# Side-chain replacements in a minibinder against a type III secretion chaperone

A binding site that is partly greasy and partly charged poses two chemical problems at once: nonpolar side chains must be covered, and the polar groups beside them must keep either water or a partner. The site studied here, on a type III secretion (T3S) chaperone from Chlamydiota, combined leucines and phenylalanines on a helical surface with nearby glutamates, a short strand and a loop. The starting design was a helical minibinder of 90 residues. All structures and binding effects were computed, not measured, and may be mistaken.

Target sequence: MLDSYMQKLVKEMEIEESLASDVPGVYQFPIDEETTILISEIPRGFELTCSLSACPEKKQEEFLTSALFANLFSQGTEGCILGLDAEGEIVTLSRVIDYEIDYQEFRDLLEDFVNTAAQWKEEAAYYANA

Starting binder sequence: MSWFEEFLEENGGISLDEFIERLLALLKAIKKTKSKKKITSLLVRVFGKLLEDNLEEAYNFGKEVLKVLFGDEEEAEEVARAFEEALKKR

Predicted complex (target, then binder):
């Protein structure tokens, strides 16, 4: 029940404004000025998604190889999936939770997602500037 | 049962089918916007590293992935030959 968990989260974090978007069942959780997590209700759970950064052009093959390994073995992804947008220009991160979890598990999964997003933004920047 | 399947279960806890599915998820996005040469290079890096002691197995799994990525059988075989040549030269 995403609505209930989001209400608890807002209260616990002492956020005065609603994180609900204009789309029913979709919430926005900003983690910095450039990055916002979309939290979307799905039939059997919810999905976390966000755009991380531009896909590196310099050392792109090295970055994409690192992302492929991370996806393959969940190394540095904490169960998340790295991807690209439809144009191949933006690196994305997503996670589908299609099973029942309690609120504490929801908090832990969200925190893990935020930490993973920060890590891969740094990874992309490293390859873009190396 | 291949050595690579045992390796995946012991080190990743995943089946061969899940491994291929995870690999394809990002490669399909890359295929939409990047060249066949880029796909070949990425597969060489991935399978060359994972299976550095077994080039025949690396080629076989890379070829399987390529068959799924490319709908035209002739195109898939063309890229597979380029992949095999690049894998041997690394």
């Amino acid at each position: 029940m995403l609505d209930s968990y989001m209400q608890k989260l807002v209260k616990e974090m002492e956020i005065e404004e609603s994180l609900a978007s204009d789309v029913p069942g979709v919430y926005q959780f900003p983690i910095d000025e450039e990055t916002t997590i979309l939290i979307s209700e799905i039939p059997r759970g919810f999905e976390l998604t966000c755009s991380l950064s531009a896909c590196p052009e310099k050392k792109q093959e090295e970055f994409l190889t690192s992302a492929l390994f991370a996806n393959l073995f969940s190394q540095g992804t904490e169960g998340c999936i790295l991807g690209l947008d439809a144009e191949g220009e933006i690196v994305t991160l997503s996670r589908v939770i299609d099973y029942e979890i309690d609120y504490q598990e929801f908090r832990d999964l969200l925190e893990d997602f935020v930490n993973t997003a920060a890590q891969w933004k740094e990874e992309a920047a490293y390859y873009a500037n190396a | 049962m291949s050595w690579f399947e045992e390796f995946l279960e012991e080190n990743g806890g995943i089946s061969l089918d899940e491994f291929i599915e995870r690999l394809l998820a990002l490669l399909k996005a890359i295929k939409k916007t990047k060249s066949k040469k880029k796909i070949t290079s990425l597969l060489v890096r991935v399978f060359g590293k994972l299976l550095e002691d077994n080039l025949e197995e690396a080629y076989n799994f890379g070829k399987e992935v390529l068959k799924v990525l490319f709908g035209d059988e002739e195109e898939a075989e063309e890229v597979a030959r380029a992949f095999e040549e690049a894998l041997k030269k690394r």

In the starting model, binder helix 2 ran across target Leu64, Leu68 and Leu72 and reached the loop at Glu87 and Gly88. Helix 3 faced target Glu61, Glu62, Thr65 and Phe69, and helix 1 touched target Phe73. Each mutant was made from, and compared with, the current lead, initially the starting design. All replacements were in the binder.

## 1. Arg45Leu

After Arg45Leu, the predicted affinity for the target was much lower. Arg45, on helix 3, had formed salt bridges with target Glu61 and Glu62 and lain against Thr65. The mutant could not be placed reliably on the target. Leucine has no charge to offer the carboxylates, which probably accounted for the loss.

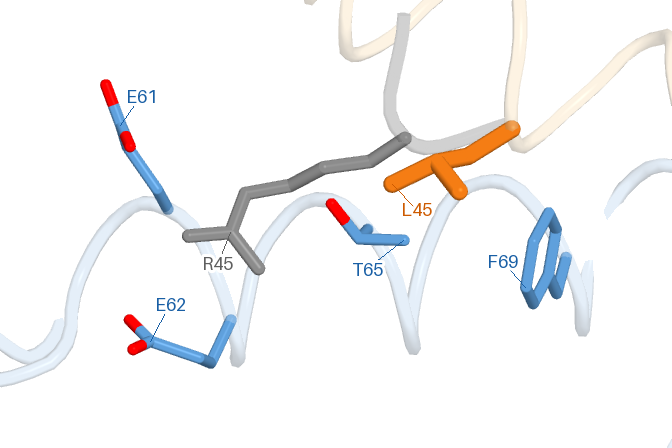
Arg45Leu beside target Glu61, Glu62, Thr65 and Phe69, with the old side chain in gray, the new one in orange and target residues in blue. Each close-up shows one of several predicted models, with close polar atoms joined by dashes; only those that persist from model to model count as bonds in the text.

## 2. Arg22Ile + Leu23Ile + Lys49Met

Our calculations indicated that Arg22Ile + Leu23Ile + Lys49Met strongly disfavored complex formation. Arg22 and Leu23 of helix 2 had rested on target Leu72, with Arg22 also hydrogen bonding to its backbone, while Lys49 of helix 3 had covered target Phe69. No dependable complex emerged. Isoleucine cannot supply that side-chain hydrogen bond, although the individual effects were not separable.

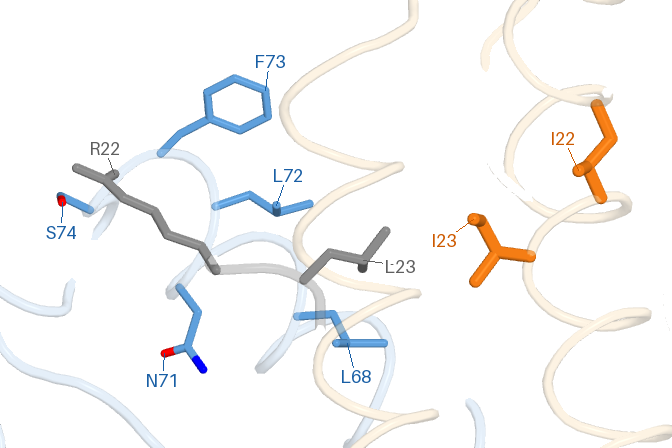
Arg22Ile and Leu23Ile, laid onto the earlier design's pose, near target Leu68, Asn71, Leu72 and Phe73.

## 3. Leu42Arg

Leu42Arg, within the binding region of helix 3, was predicted to disfavor binding heavily. Leu42 had packed against target Glu61 and Leu64, whereas the mutant's position was uncertain. Although a glutamate was close by, this spot presumably needed a compact nonpolar side chain, since burying a charge against leucine is costly.

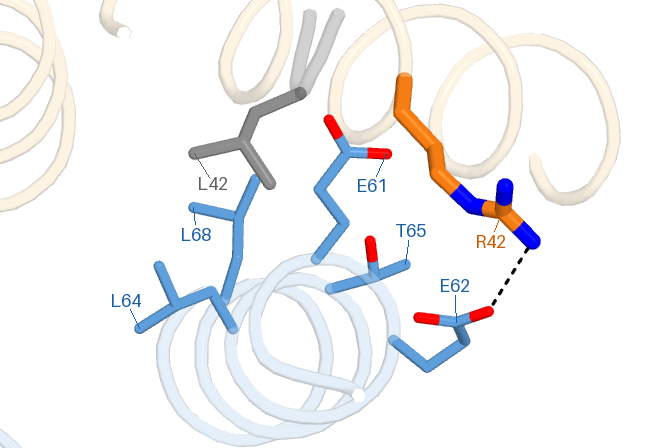
Leu42Arg near target Glu61, Leu64, Thr65 and Leu68.

## 4. Phe19Pro + Leu26Tyr + Thr33Tyr

One would expect Phe19Pro + Leu26Tyr + Thr33Tyr to bind far more weakly than the current lead. Along helix 2, Phe19 had contacted target Leu72, Leu26 had sat among target Ala67, Leu68 and Gly83, and Thr33 had met target Glu87 and Gly88. The mutant lacked a well-defined binding mode. Proline may have disturbed the helix, or either tyrosine may have been too bulky.

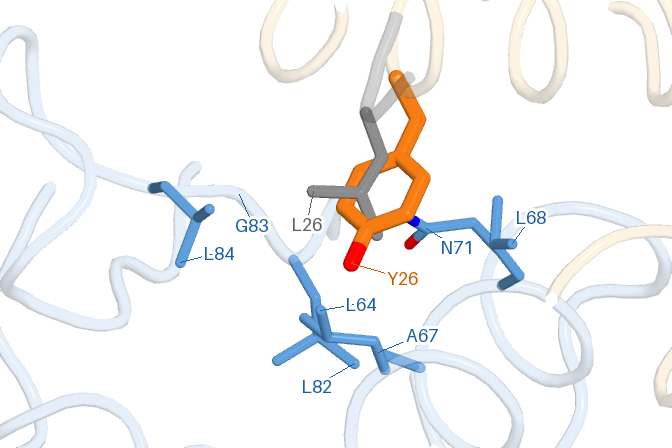
Leu26Tyr among target Ala67, Leu68, Asn71 and Gly83.

## 5. Phe19Tyr + Leu26Ser + Leu42Asn

After Phe19Tyr + Leu26Ser + Leu42Asn, the computed affinity fell sharply. The original side chains had covered target Leu72, Leu68 and Leu64, respectively, and the new ones could not be located with confidence. Each replacement added polarity, and serine and asparagine also offered less nonpolar surface, so the hydrophobic contact was probably eroded.

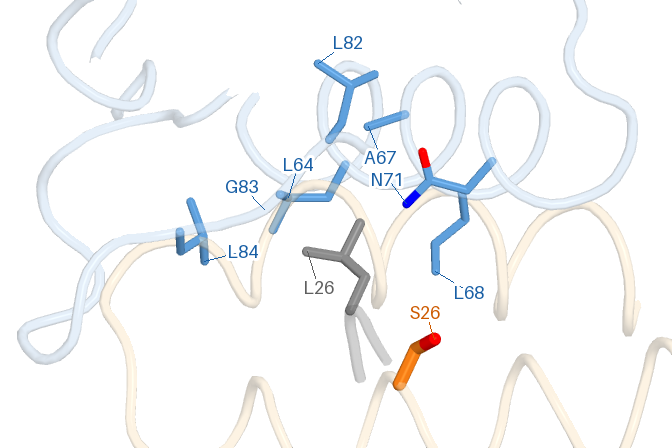
Leu26Ser, laid onto the earlier design's pose, near target Ala67, Leu68 and Gly83.

## 6. Leu8Ile + Leu23Ile + Leu42Phe

The calculations indicated that Leu8Ile + Leu23Ile + Leu42Phe disfavored complex formation. Leu8 of helix 1 had touched target Phe73, Leu23 target Leu72, and Leu42 target Glu61 and Leu64. The mutant gave no trustworthy pose even though all three positions stayed hydrophobic, suggesting that shape mattered at one or more of them.

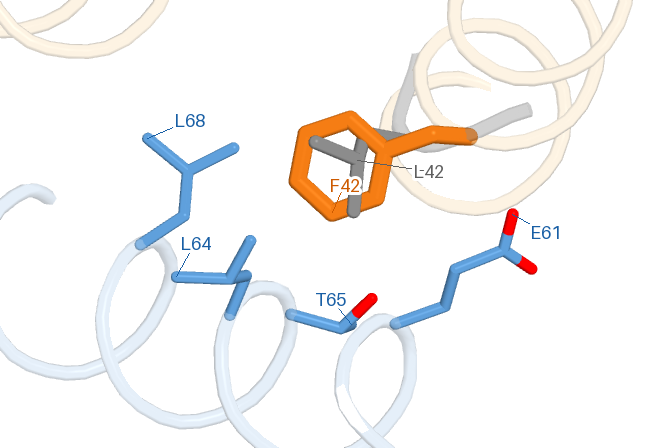
Leu42Phe near target Glu61, Leu64, Thr65 and Leu68.

## 7. Ile30Val

Ile30Val, on the binding face of helix 2, favored binding in the prediction. Ile30 had packed against target Leu64, while valine only grazed target Leu64 and Leu84. Binder Glu21 gained contact with target Ile81, and binder Arg22 moved its hydrogen bonding from target Leu72 to Asn71. Removing a methyl group may have let the helix settle differently against the target strand. This mutant became the current lead.

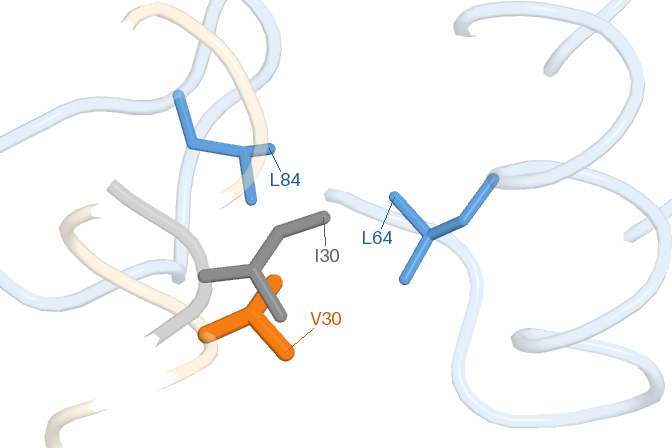
Ile30Val beside target Leu64 and Leu84.

## 8. Glu21Ser + Leu26Tyr + Leu42Thr

Glu21Ser + Leu26Tyr + Leu42Thr would be expected to bind much less tightly than the current lead. Glu21 had leaned on target Ile81, Leu26 had filled a hollow lined by target Ala67, Leu68, Asn71, Leu82 and Gly83, and Leu42 had met target Glu61 and Leu64. No reliable arrangement was found. Crowding at position 26 and a small, polar residue at 42 were both plausible causes.

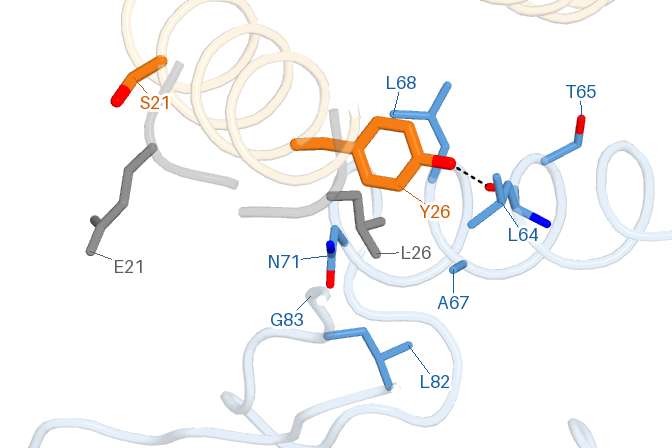
Leu26Tyr and Glu21Ser with target Ala67, Leu68, Asn71, Leu82 and Gly83.

## 9. Lys32Tyr + Lys38His + Phe47Val

After Lys32Tyr + Lys38His + Phe47Val, the modelled affinity was far lower. Lys32 of helix 2 and Lys38 of helix 3 had only brushed target Ala86 and Glu61, respectively, while Phe47 of helix 3 had packed on target Leu72. The mutant's placement was unresolved. Losing an aromatic ring, or positive charge beside an acidic surface, could have been responsible.

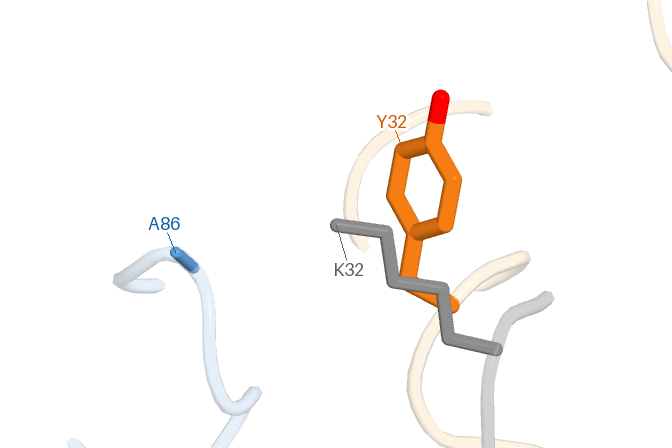
Lys32Tyr near target Ala86.

## 10. Lys32Asn

Our calculations indicated that Lys32Asn alone strongly disfavored complex formation. Lys32 had made only glancing contact with target Ala86, yet the mutant yielded no credible pose. The contacts did not explain so large an effect. Attraction to the nearby target Asp85 and Glu87, or lysine's greater helix propensity, may have mattered.

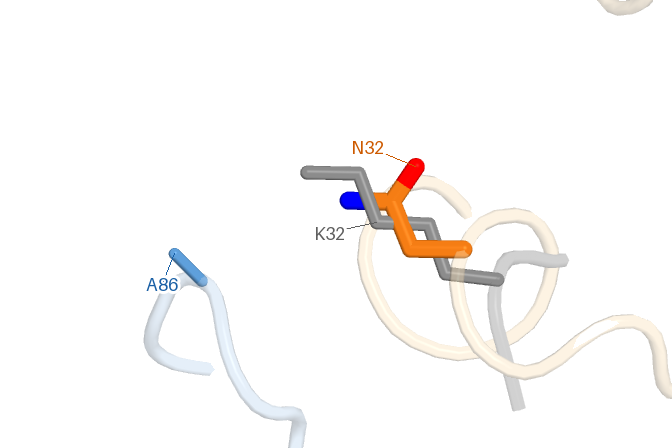
Lys32Asn near target Ala86.

## 11. Leu8Phe

Leu8Phe, in helix 1, was predicted to impair binding severely. In the current lead Leu8 had no persistent target contact, and the mutant could not be positioned with confidence. Interface contacts therefore offered no explanation, although the larger ring might have upset the binder's own packing.

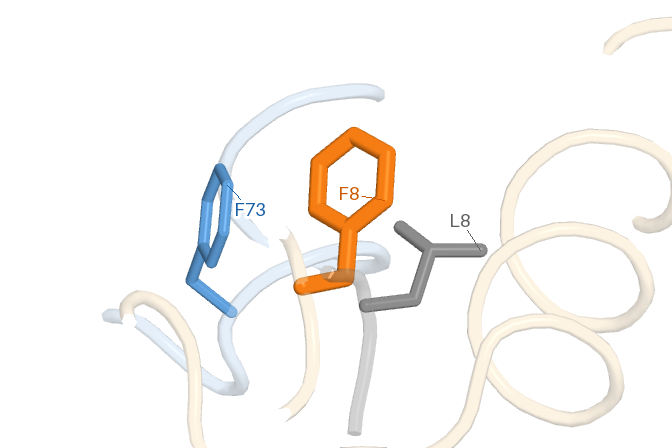
Leu8Phe near target Phe73.

## 12. Lys34Tyr

One would expect Lys34Tyr to bind more tightly than the current lead. Lys34, in the loop between helices 2 and 3, had hydrogen bonded to target Gln60. Tyrosine kept a bond to that residue and also packed against target Glu61 and Leu64. A ring with a polar tip seemed to suit this boundary between polar and nonpolar surface, and the replacement was carried forward.

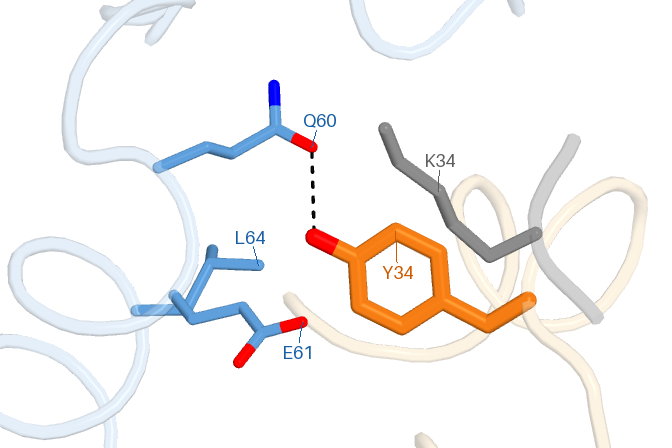
Lys34Tyr beside target Gln60, Glu61 and Leu64.

## 13. Ala25Pro + Leu26Ile + Lys38Leu

After Ala25Pro + Leu26Ile + Lys38Leu, the predicted affinity was higher. Pro25, in helix 2, preserved alanine's backbone hydrogen bond with target Leu84 and added packing on target Ile81. Ile26 stayed in its hollow but no longer reached target Asn71. Leu38 still lay against target Glu61, without lysine's salt bridge.

Elsewhere, binder Arg22 returned to target Leu72, binder Leu23 gained target Leu68, and Tyr34 lost its bond to target Gln60. Added nonpolar contact may have outweighed the polar losses, but no single replacement could be credited. All three entered the current lead.

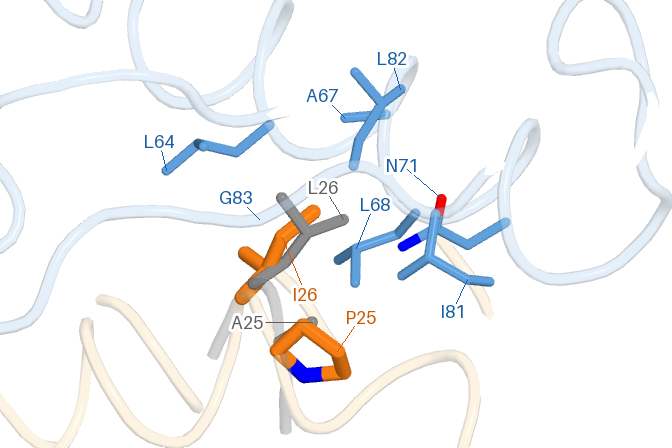
Leu26Ile and Ala25Pro near target Ala67, Leu68, Ile81, Leu82 and Gly83.

## 14. Ile26Leu

The calculations indicated that Ile26Leu was essentially neutral toward complex formation. Leucine retained target Ala67, Leu68 and Gly83 and traded target Leu82 for Leu64 and Leu84. Binder Arg22, Pro25 and Thr33 lost hydrogen bonds, perhaps offsetting the new packing. The hollow apparently accepted either isomer, so Ile26 was unlikely to explain the preceding gain by itself. The current lead kept isoleucine.

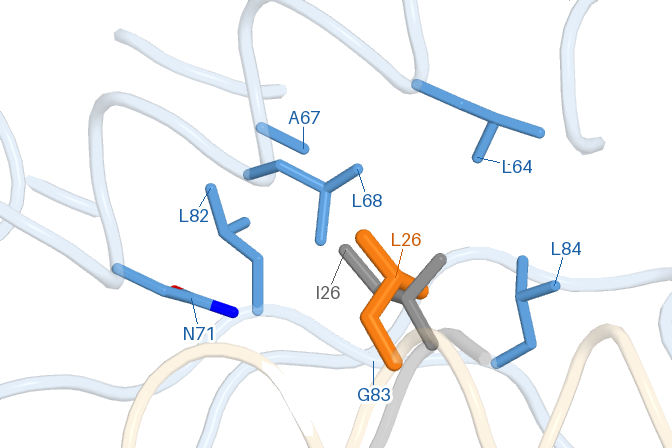
Ile26Leu among target Leu64, Ala67, Leu68, Gly83 and Leu84.

## 15. Phe19Val + Ala29Gly + Asn60Arg

Phe19Val + Ala29Gly + Asn60Arg had a favorable predicted influence on binding. Val19 maintained phenylalanine's contact with target Leu72. Ala29 of helix 2 had packed on target Leu84, whereas glycine merely skimmed target Leu84, Asp85 and Gly88. Binder position 60, in helix 4, had no lasting target contact with either side chain.

Binder Lys32 now lay against target Glu87, while Thr33, Tyr34 and Arg45 each gave up some packing. Glycine may have eased the approach to the target loop, although its effect was not isolated. The mutant became the current lead.

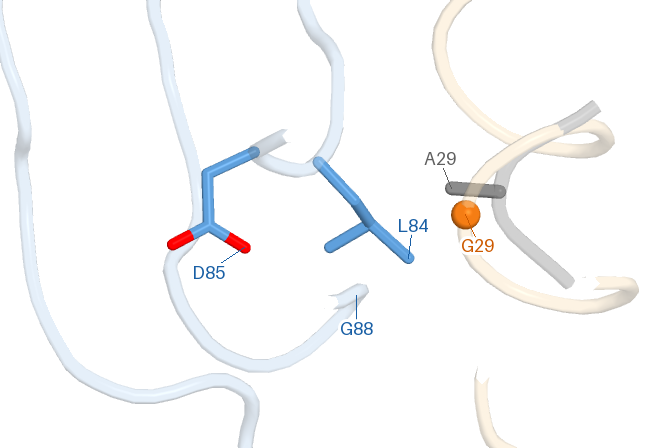
Ala29Gly beside target Leu84, Asp85 and Gly88.

## 16. Phe4Glu + Thr33Ala + Tyr34Lys

Phe4Glu + Thr33Ala + Tyr34Lys would be expected to bind about as tightly as the current lead. Glu4, in helix 1, lost phenylalanine's contact with target Phe73. Ala33 and Lys34 still touched target Gly88 and Gln60, respectively, but the hydrogen bonds to the backbone of target Glu87 and Gly88 disappeared, as did that from binder Ser41 to target Glu61.

New packing of binder Arg45 on target Glu61 and binder Val46 on target Phe69 may have compensated. Tyr34 was thus dispensable in this combination, despite its earlier predicted benefit. The current lead was retained.

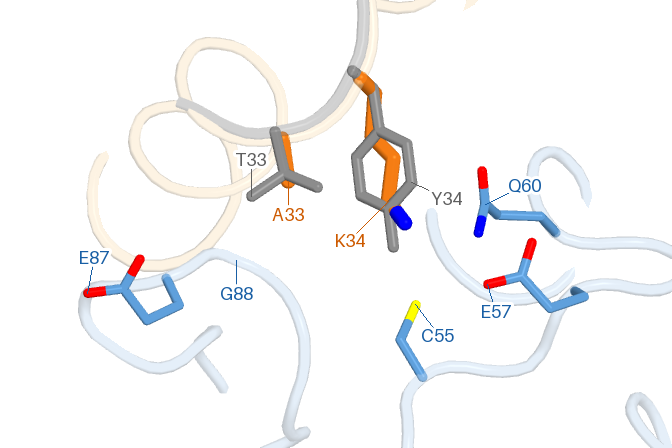
Tyr34Lys and Thr33Ala near target Gln60, Glu87 and Gly88.

## 17. Phe7Tyr + Leu27Val + Gly29Val

After Phe7Tyr + Leu27Val + Gly29Val, the computed affinity was lower. Tyr7 of helix 1 and Val27 of helix 2 kept their predecessors' contacts with target Phe73 and Leu68, respectively, and Val29 packed on target Leu84. Binder Thr33 and Tyr34 gained contacts, but Thr33 lost its hydrogen bond to the backbone of target Glu87, and binder Lys32 left that residue. Bulk at position 29 may have displaced the helix from the loop, though the other replacements could have contributed.

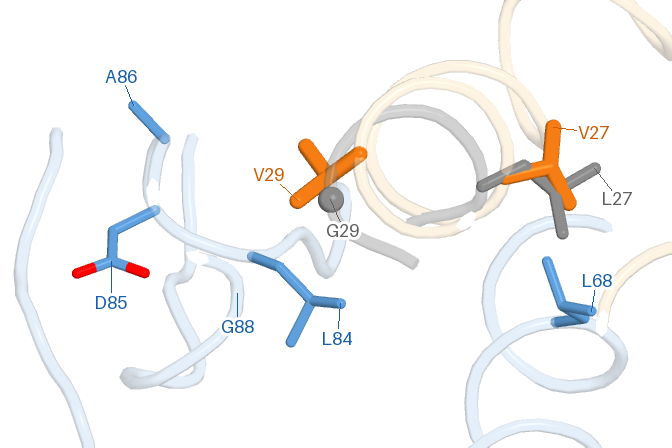
Gly29Val and Leu27Val near target Leu68, Leu84, Asp85 and Gly88.

## 18. Phe7Val + Val30Ile + Arg45Lys

Our calculations indicated that Phe7Val + Val30Ile + Arg45Lys disfavored complex formation. Val7 no longer reached target Phe73, while Ile30 restored packing on target Leu64. Lys45 reproduced arginine's salt bridge with target Glu61 and its contact with Thr65. Binder Leu42 gained target Thr65, and Lys32 again lost target Glu87. The missing ring and the return of isoleucine, previously less favorable than valine, were the likelier causes. The mutant was set aside.

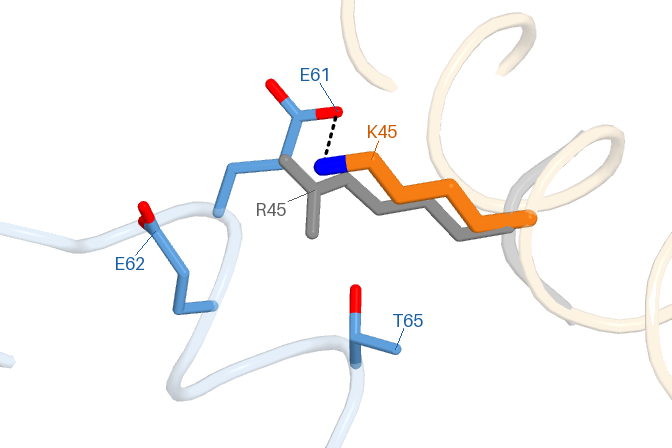
Arg45Lys beside target Glu61, Glu62 and Thr65.

## 19. Asn11Gln + Arg22Met + Pro25Val

Asn11Gln + Arg22Met + Pro25Val was predicted to disfavor binding strongly. Position 11, in helix 1, remained without steady target contact. Met22 packed on target Leu72 but lost arginine's contact with target Asn71 and the hydrogen bonds to both residues. Val25 still touched target Ile81 but lacked the backbone bond to Leu84, and binder Lys32 lost target Glu87. Helix 2 had probably lost polar anchoring that nonpolar contact could not replace.

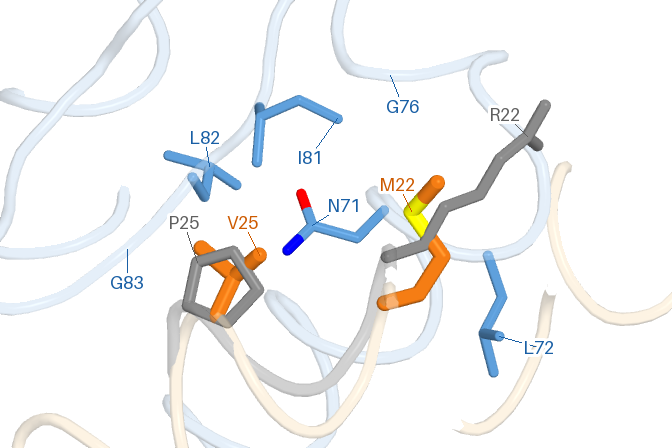
Arg22Met and Pro25Val near target Asn71, Leu72, Ile81 and Gly83.

## Final design and preferences of the site

The best design overall was mutant 15, which carried Phe19Val + Ala25Pro + Leu26Ile + Ala29Gly + Ile30Val + Lys34Tyr + Lys38Leu + Asn60Arg. Its interface was modelled with confidence, and it was predicted to bind far better than the starting design.

Final binder sequence: MSWFEEFLEENGGISLDEVIERLLPILKGVKKTYSKKLITSLLVRVFGKLLEDNLEEAYRFGKEVLKVLFGDEEEAEEVARAFEEALKKR

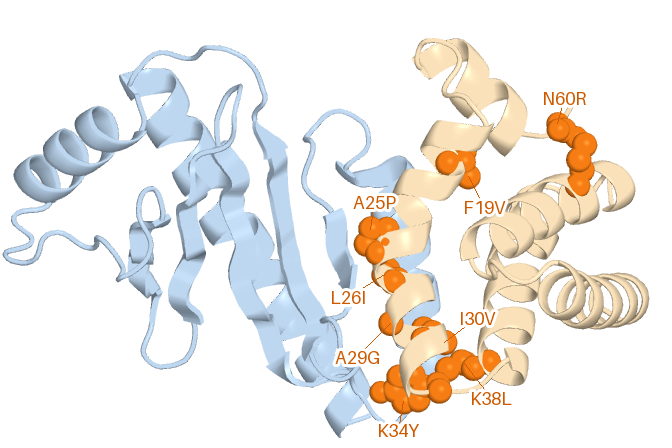
The final complex, with the target in pale blue, the binder in pale orange and side chains that differ from the start as orange spheres.

The predictions favored an aliphatic center, with binder Val19, Leu23, Ile26, Leu27, Leu42 and Val46 covering target Leu64, Leu68 and Leu72. Position 26 accepted leucine or isoleucine, and nothing tried at 42 improved on leucine. Binder Trp3, Phe4, Phe7, Lys49 and Leu50 covered the aromatic patch of target Phe69 and Phe73, though Phe4 was dispensable in one combination. Small residues were favored near target Leu84: valine at binder position 30 and, less certainly, glycine at 29.

At the edges, the models favored a positive charge at binder position 45 facing target Glu61, Arg22 bonding to target Asn71 and Leu72, and Lys32 beside the acidic loop. Pro25 fitted against target Ile81 and Leu84, and Tyr34 near target Gln60 helped in at least one background.

The clearest replacements to avoid, each predicted to be harmful alone, were Arg45Leu, Leu42Arg, Lys32Asn and Leu8Phe. Combined mutants also argued against tyrosine or serine at position 26, polar or aromatic residues at 42, and nonpolar residues at 22.